# Swaps in a minibinder against a Mycobacteriaceae O-methyltransferase

The target was an O-methyltransferase from Mycobacteriaceae.

Target sequence: MTNVLPLPQTAMVTLWCRASEARRRDGILDDPMAVGLVDSIDVDFGAFRLSADRQDLALRALAFDGCTRRYLDAHPKATVVALGEGMQTSFWRLDDGSVGHQFRWLTVDLPAITGLREHLLPPSPRMDTCAQSVLDFSWMDRVDNPDDGVFITAEGLLPYFEPADALRVIGECARRFPGGQMMFDLPPKSQARLARHRLWTVLRGGWPRTPFGLTVNELAALGHIVPGIRTVHDVPLPRGRGVLFDSLLQRTRGHAVHRPLRRFVGLNWPTIATLTLLEFDAGQ

Starting binder sequence: MVTDFEKTDDGPDGEPGYRLTRYDPDADPDDPDGRETEFLPPSEVKISAMSPETLRRFRRETLGE

Co-folded model of the target and the binder:
């Protein structure tokens, strides 16, 4: 049995990173709910001070928001299902009027996290919660009207699964929600190889292992292996403030010269996640 | 630059596979020179992170095979 912890510490680190970015005058993320959470939680976030400059987590949130908004623009009554949502605050970032106020929200996470969310975050009649493992697929029955569209997020989740379990989540989503979409992130390939070993947790001060990862060149494999996937999109991170390294990677992602180098060393750079958006086949 | 992978039955000899399309999402979508397309046959799909055991477990548990 895989001991997939709810990862409350990882949720607090990512929350801290978003709130820290949102506080900056030059910040790339507007997230007053995240700021309010950090201010209201009785936790010493000073233990996470090394994470305060991690802009990549804010860029990831922006990328997820962008793809979600695009789907909701076409499907304004759709349900967004946030798998392993942690302390993410994307509902309130999206509920700004740009895609209307008819979309619905379903959080799927373990009771420890859903209890914190219920205690600390304002309720909405458009938000529902399944307090269970993502691998208990009965949460899919809580999507009341899947014909209005379904957009599934797995932000900071799938890398913690054994590969077969990650594929199972993707496969069940594709089978159950034809015409829907699913977005997730994976760590750079070099980090995924290192993080599979049990020593990773010891070397990283208790951070969980992340056994699942795919390279950019392996992304087509999802369409080959998993029935019901029509398209696999490689989603670039948005441009951040003053990030020369990110600008270089964005400019070279499509160039043939740089593809062999990435394959040869097995790296996306350690701080840059791969973002994947799946479009599912329409049902017939 | 964005890379899309799409299932297709229209390979070079009518064979099934994947159409890879690269384009700059900030470029003019009507620019025909802004997109590059290539075909990837299924035999060239590689997943180094997935063992045969992983694929067999997935097929058994998810696909009912």
């Amino acid at each position: 049995m895989t001991n997939v912890l709810p990862l409350p510490q990882t949720a607090m680190v990512t929350l801290w990173c978003r709130a820290s970015e949102a506080r900056r005058r030059d910040g790339i993320l507007d997230d007053p709910m995240a700021v309010g959470l950090v201010d209201s939680i009785d936790v010493d976030f000073g233990a996470f001070r090394l994470s305060a400059d991690r802009q990549d987590l804010a860029l990831r949130a922006l990328a997820f928001d962008g793809c979600t908004r695009r789907y909701l623009d076409a499907h304004p009554k759709a349900t967004v299902v946030a798998l392993g949502e942690g302390m993410q605050t994307s509902f309130w970032r999206l509920d700004d009027g740009s895609v209307g106020h008819q979309f619905r929200w379903l959080t799927v996470d373990l009771p420890a996290i859903t209890g914190l969310r219920e205690h600390l975050l304002p309720p909405s009649p458009r938000m529902d919660t399944c307090a269970q493992s993502v691998l208990d697929f009965s949460w899919m029955d809580r999507v009341d009207n899947p014909d209005d569209g379904v957009f599934i997020t797995a932000e900071g989740l799938l890398p913690y699964f054994e590969p077969a379990d990650a594929l199972r989540v993707i496969g069940e989503c594709a089978r159950r929600f034809p015409g829907g979409q699913m977005m997730f992130d994976l760590p750079p390939k070099s980090q995924a190889r290192l993080a599979r070993h049990r020593l990773w947790t010891v070397l990283r001060g208790g951070w969980p292992r992340t056994p699942f990862g795919l390279t950019v060149n392996e992304l087509a494999a999802l369409g080959h292996i998993v029935p019901g996937i029509r398209t696999v999109h490689d989603v670039p991170l948005p441009r951040g403030r003053g990030v020369l390294f990110d600008s270089l990677l964005q400019r070279t992602r499509g160039h043939a010269v740089h593809r062999p180098l990435r394959r040869f060393v097995g790296l996306n750079w350690p701080t840059i996640a791969t973002l994947t958006l799946l479009e599912f086949d329409a049902g017939q | 630059m964005v890379t899309d992978f799409e299932k297709t039955d229209d390979g070079p000899d009518g064979e099934p596979g994947y159409r890879l399309t690269r384009y700059d999402p900030d470029a003019d979508p009507d620019d025909p020179d802004g997109r590059e397309t290539e075909f990837l046959p299924p035999s060239e799909v590689k997943i180094s992170a997935m063992s045969p055991e992983t694929l067999r477990r997935f097929r058994r548990e998810t696909l009912g095979e």

All structures and binding effects described here were predicted by computation, and none was measured.

## The strands and the helix

The first variant combined F5N, Y18S and F58L and scored far below the starting sequence, its parent. In the parent, binder Phe5 in the first strand lay against target Ala220 and Val232, and binder Tyr18 in the second strand hydrogen-bonded to target His224. Phe58, on the binder's helix, rested among target Leu167, Arg168, Ile225 and Val226. The variant could not be placed reliably on the target. Removing so much aromatic surface probably cost packing, but no single swap could be blamed.

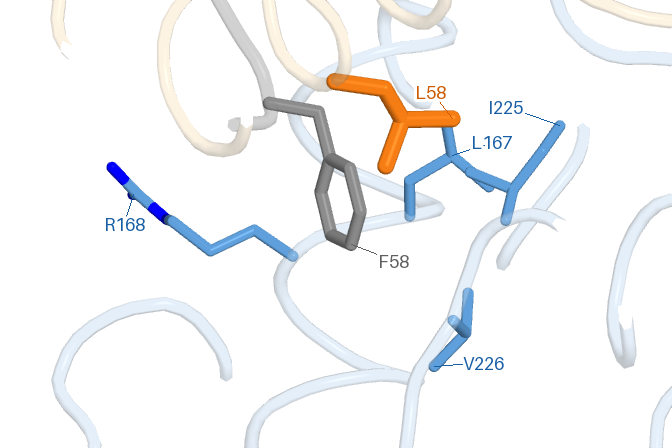
F58L near target Leu167, Arg168, Ile225 and Val226, with the variant laid onto the parent's pose, the old side chain in gray, the new one in orange and target residues in blue. In every panel, a dashed line is a polar contact in that particular model; the text goes by what most predictions agree on, which may be fewer bonds.

Together, M1W, L55V and T62Y were predicted to weaken binding. Binder Met1 had made no lasting contact, whereas on the helix Leu55 had touched target Ile225 and Thr62 had met target Arg168, Gly171 and Glu172. Valine may have been too short or tyrosine too bulky, but the variant's placement was too uncertain to tell.

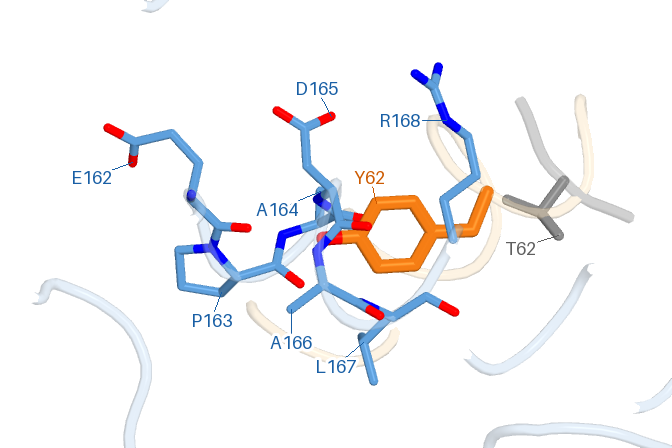
T62Y laid onto the parent's pose, with target residues Glu162 through Arg168.

Predicted affinity was far lower with V2D, F5Y and P42Q. Binder Val2 had rested against target Asp234 and Pro236, so an aspartate there may have met charge repulsion. Tyrosine added a hydroxyl to the Phe5 ring, possibly a poor match for nonpolar target Ala220 and Val232, while Pro42 in a binder loop had only grazed target His224. With no dependable model of the complex, these explanations remained tentative.

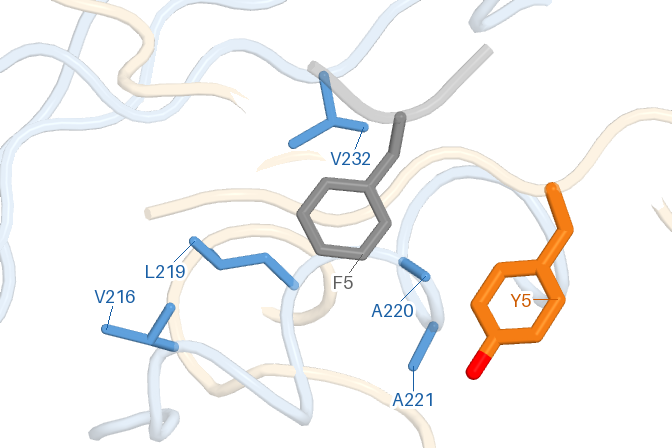
F5Y superimposed on the parent's pose, with target Val216, Leu219, Ala220, Ala221 and Val232.

## The loop before the helix and the surrounding contacts

The single swap M50F scored far above the parent sequence and was carried forward. Binder Met50 had reached from its loop to target Leu167, Leu214 and Ile225. Phenylalanine kept those partners and added target Phe212 and Ala221, suggesting that a broad, rigid ring filled this hydrophobic patch more fully than a flexible chain. Nearby, binder Ala49 gained a backbone hydrogen bond to target Lys189, while binder Phe58 lost touch with target Ile225.

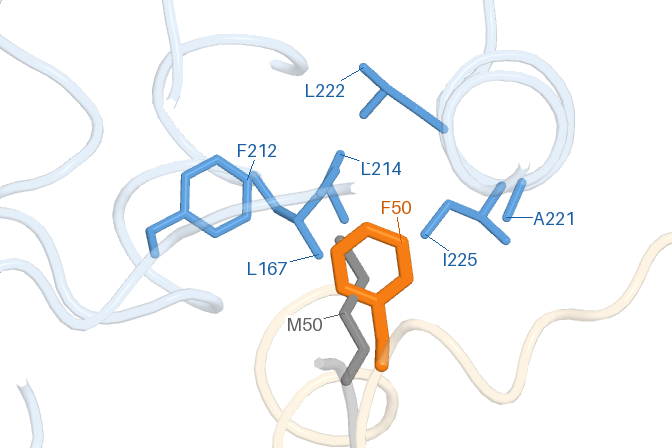
M50F among target Leu167, Phe212, Leu214, Ala221, Leu222 and Ile225.

Adding K7E, R57L and L63W to the new parent sequence lowered predicted affinity sharply. Binder Lys7 had formed a salt bridge with target Asp281 and hydrogen bonds to the backbone of target Ile229 and Arg230. On the binder's helix, Arg57 had paired with target Asp165, and Leu63 had lain against target Pro227. No trustworthy pose emerged for the variant. Losing positive charges that faced aspartates was a plausible cause, though the bulk of tryptophan may also have mattered.

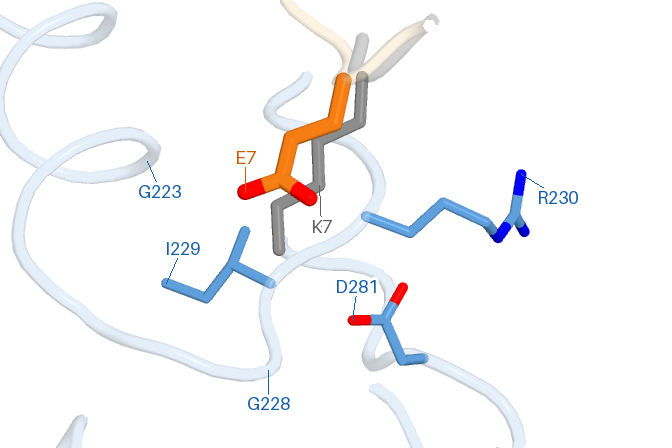
K7E laid onto the parent's pose, with target Gly223, Gly228, Ile229, Arg230 and Asp281.

P42F was predicted to strengthen binding and joined the parent sequence. Where proline had hardly reached target His224, phenylalanine settled against it, and contact between the aromatic rings may explain the gain. Other contacts also shifted. Binder Glu6 gained a salt bridge with target Arg230, and binder Lys7 and Tyr18 gained hydrogen bonds to the backbones of target Gly223 and Ala220, respectively. In exchange, Lys7 lost its bridge to target Asp281, Tyr18 its hydrogen bond to the target His224 side chain, and binder Phe5 its contact with target Gly223.

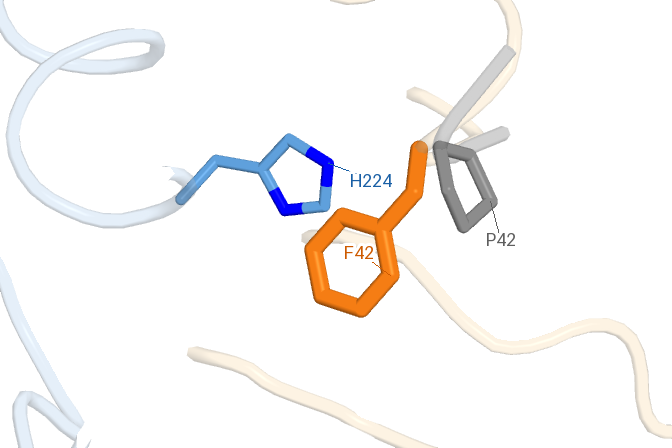
P42F beside target His224.

A variant carrying L20V, G34A and K46D had higher predicted affinity, and all three swaps were kept. Binder positions 20, in the second strand, and 34, in a loop, had no persistent target contact before or after. Loop position 46 only brushed target Ala221 as either lysine or aspartate, and binder Val45 lost its contact with target Ala220. The contacts did not explain the gain, and no swap could be credited individually.

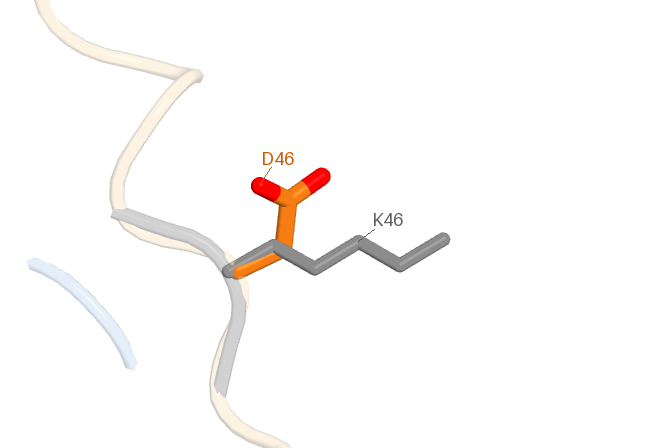
K46D, with no target residue close enough to be drawn.

## Contacts around target Asp234, Ala164 and Arg239

V2R left predicted affinity about the same and was not adopted. Like valine, arginine at this first-strand position lay against target Asp234 and Pro236, and it added a salt bridge with Asp234. Binder Val45 also regained target Ala220. Ion pairs exposed to water often contribute little, which may be why the new one brought no clear benefit.

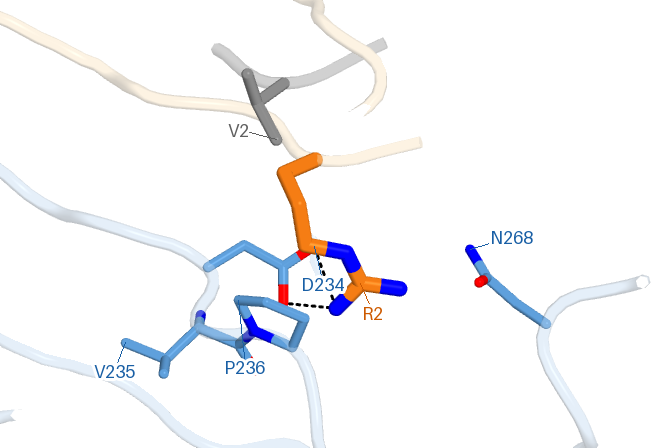
V2R with target Asp234, Val235, Pro236 and Asn268.

The helix swap T54S scored level with the parent sequence, which was retained. Binder Thr54 had touched target Pro163 and Ala164, whereas serine, lacking the methyl group, reached only Ala164. The proline contact therefore appeared to matter little.

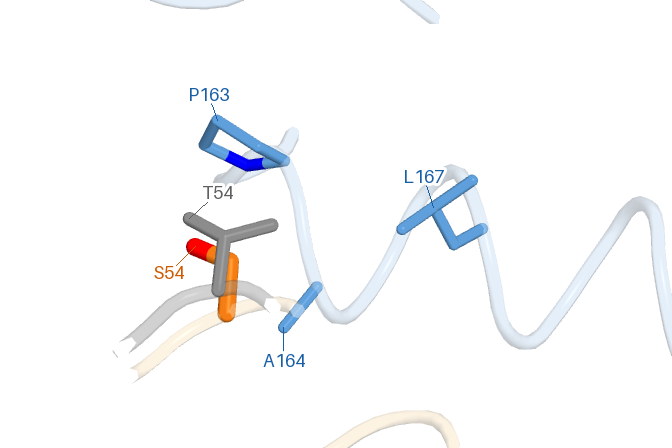
T54S near target Pro163, Ala164 and Leu167.

R57W, one helical turn away, scored below the parent sequence. Binder Arg57 had rested on target Ala164 and formed a salt bridge with target Asp165. Tryptophan did neither and lay against target Arg168 instead. Binder Thr54 also lost target Pro163 and Ala164, and binder Phe58 lost target Arg168. The charge pair may have helped seat the helix, a reading consistent with the earlier variant that included R57L.

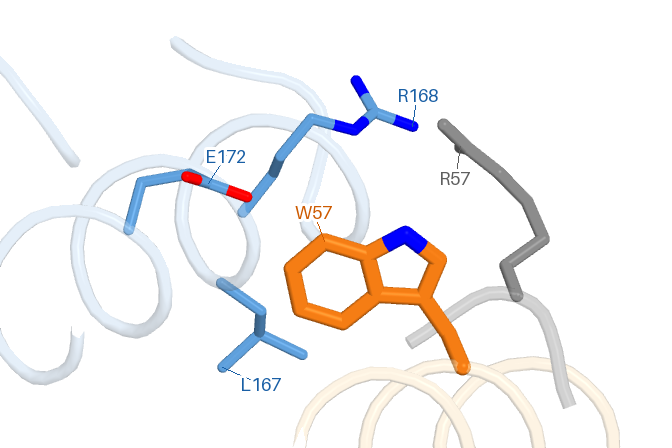
R57W with target Leu167, Arg168 and Glu172, the old binder laid onto the new pose.

With D26R, predicted binding was essentially unchanged, and the parent sequence stood. Asp26, in a binder loop, had formed a salt bridge with target Arg239. The new arginine touched that residue but brought like charges close together, while binder Val45 regained target Ala220. Tolerance of a full charge reversal suggested that this bridge contributed little.

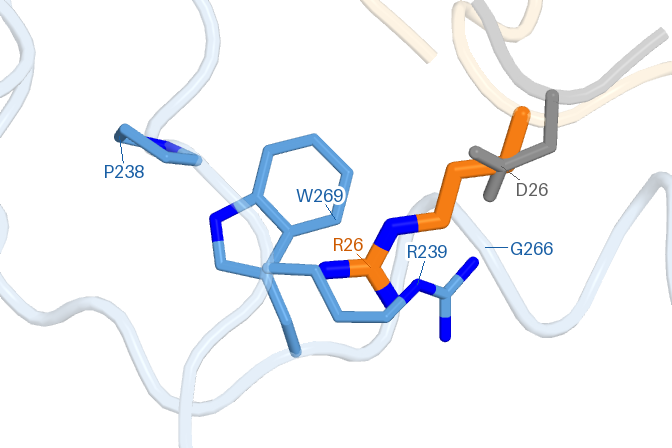
D26R near target Pro238, Arg239, Gly266 and Trp269.

## Side chains facing the target's helices

F5W scored about even with the parent sequence and was not carried forward. Tryptophan preserved binder Phe5's packing against target Ala220 and Val232 and its backbone hydrogen bond with Val232, and it extended to target Val216 and Leu219. Elsewhere, binder Glu61 lost its salt bridge with target Arg168. The site evidently had room for a larger ring, so size alone was unlikely to explain the earlier result for the variant containing F5Y.

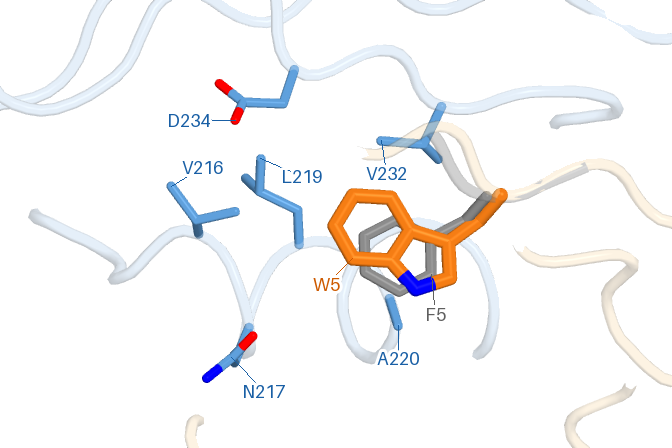
F5W among target Val216, Asn217, Leu219, Ala220, Val232 and Asp234.

The loop swap I47T made no clear difference to predicted affinity, so isoleucine stayed. Both side chains lay against target Ile225. Threonine is smaller and more polar, but it apparently supplied enough surface to maintain the contact.

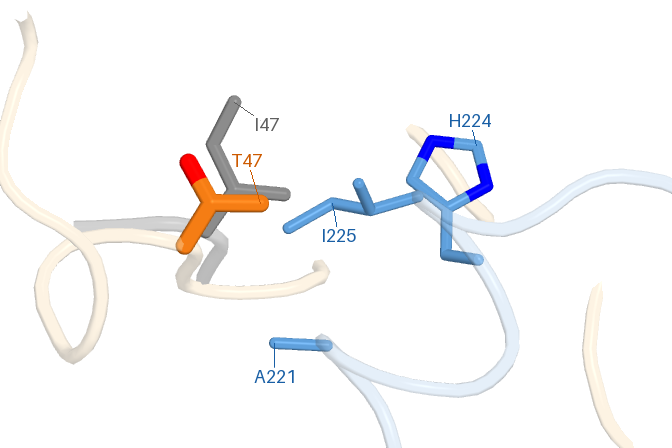
I47T with target Ala221, His224 and Ile225.

E61D was predicted neither to strengthen nor to weaken binding appreciably, and it was set aside. On the binder's helix, Glu61 had formed a salt bridge with target Arg168 while sitting near the like charge of target Asp165. The shorter aspartate scarcely reached Arg168 and was no longer close to Asp165, so lost attraction and relieved repulsion may have offset each other. Binder Val45 again picked up target Ala220.

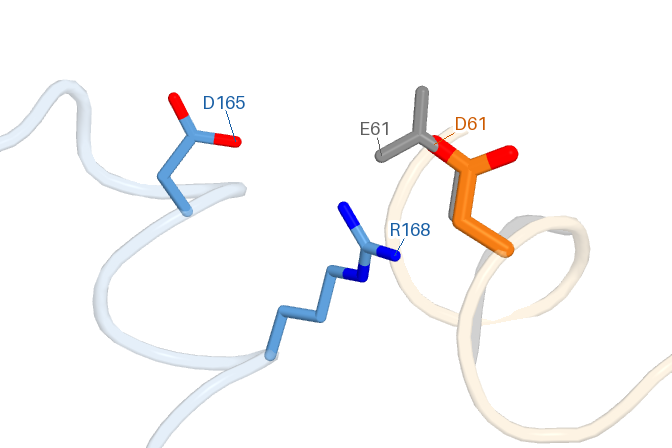
E61D near target Asp165 and Arg168.

The I47N variant scored on a par with the parent sequence and did not replace it. Asparagine met target Ile225 as isoleucine had, while binder Val45 gained contact with target Ala220 and binder Phe58 with target Pro227. Together with I47T, this suggested that position 47 did not need a strongly hydrophobic side chain.

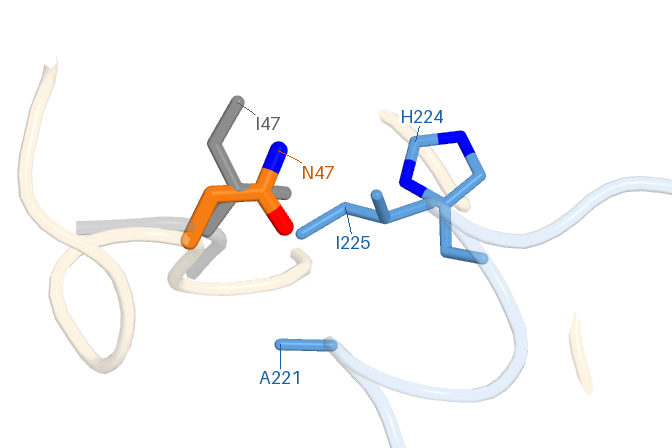
I47N with target Ala221, His224 and Ile225.

## The whole interface

The best design carried L20V, G34A, P42F, K46D and M50F. It scored far above the starting sequence, and its interface was predicted with confidence.

Final binder sequence: MVTDFEKTDDGPDGEPGYRVTRYDPDADPDDPDARETEFLPFSEVDISAFSPETLRRFRRETLGE

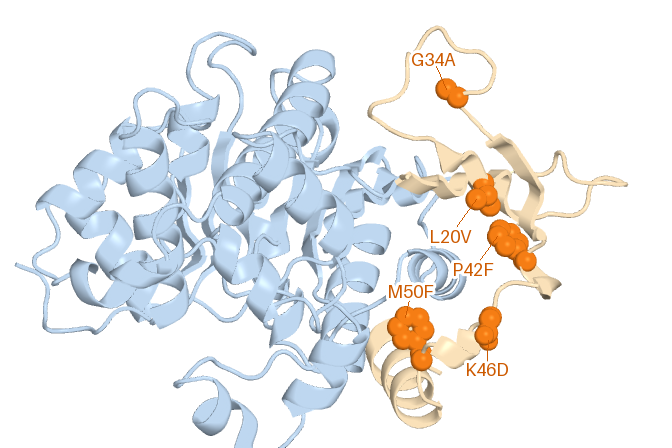
The whole final complex, with the target in pale blue, the binder in pale orange and side chains that differ from the start as orange spheres.

The predictions most clearly favored aromatic side chains in the loop before the binder's helix: Phe50 in the hydrophobic patch of target Leu167, Phe212, Leu214, Ala221, Leu222 and Ile225, and Phe42 against target His224. They also favored arginine over tryptophan at binder position 57, opposite target Asp165. Binder Val20, Ala34 and Asp46 were favored as a group, for no evident structural reason.

In the modelled interface, the binder's first strand paired through its backbone with target Arg230, Val232 and Asp234. The predictions supported keeping phenylalanine or tryptophan at binder position 5, a positive charge at 7 and aromatic rings at 18 and 58, although the evidence against removing these came only from combined swaps. The same caveat applied to avoiding an acidic residue at binder position 2, a shorter one at 55 and bulky rings at 62 and 63. Single swaps at binder positions 2, 26, 47, 54 and 61 were tolerated without predicted gain. Overall, the predictions favored fuller aromatic packing from the loop over an added salt bridge at the edge, with the strand pairing and the charge pair at target Asp165 left intact.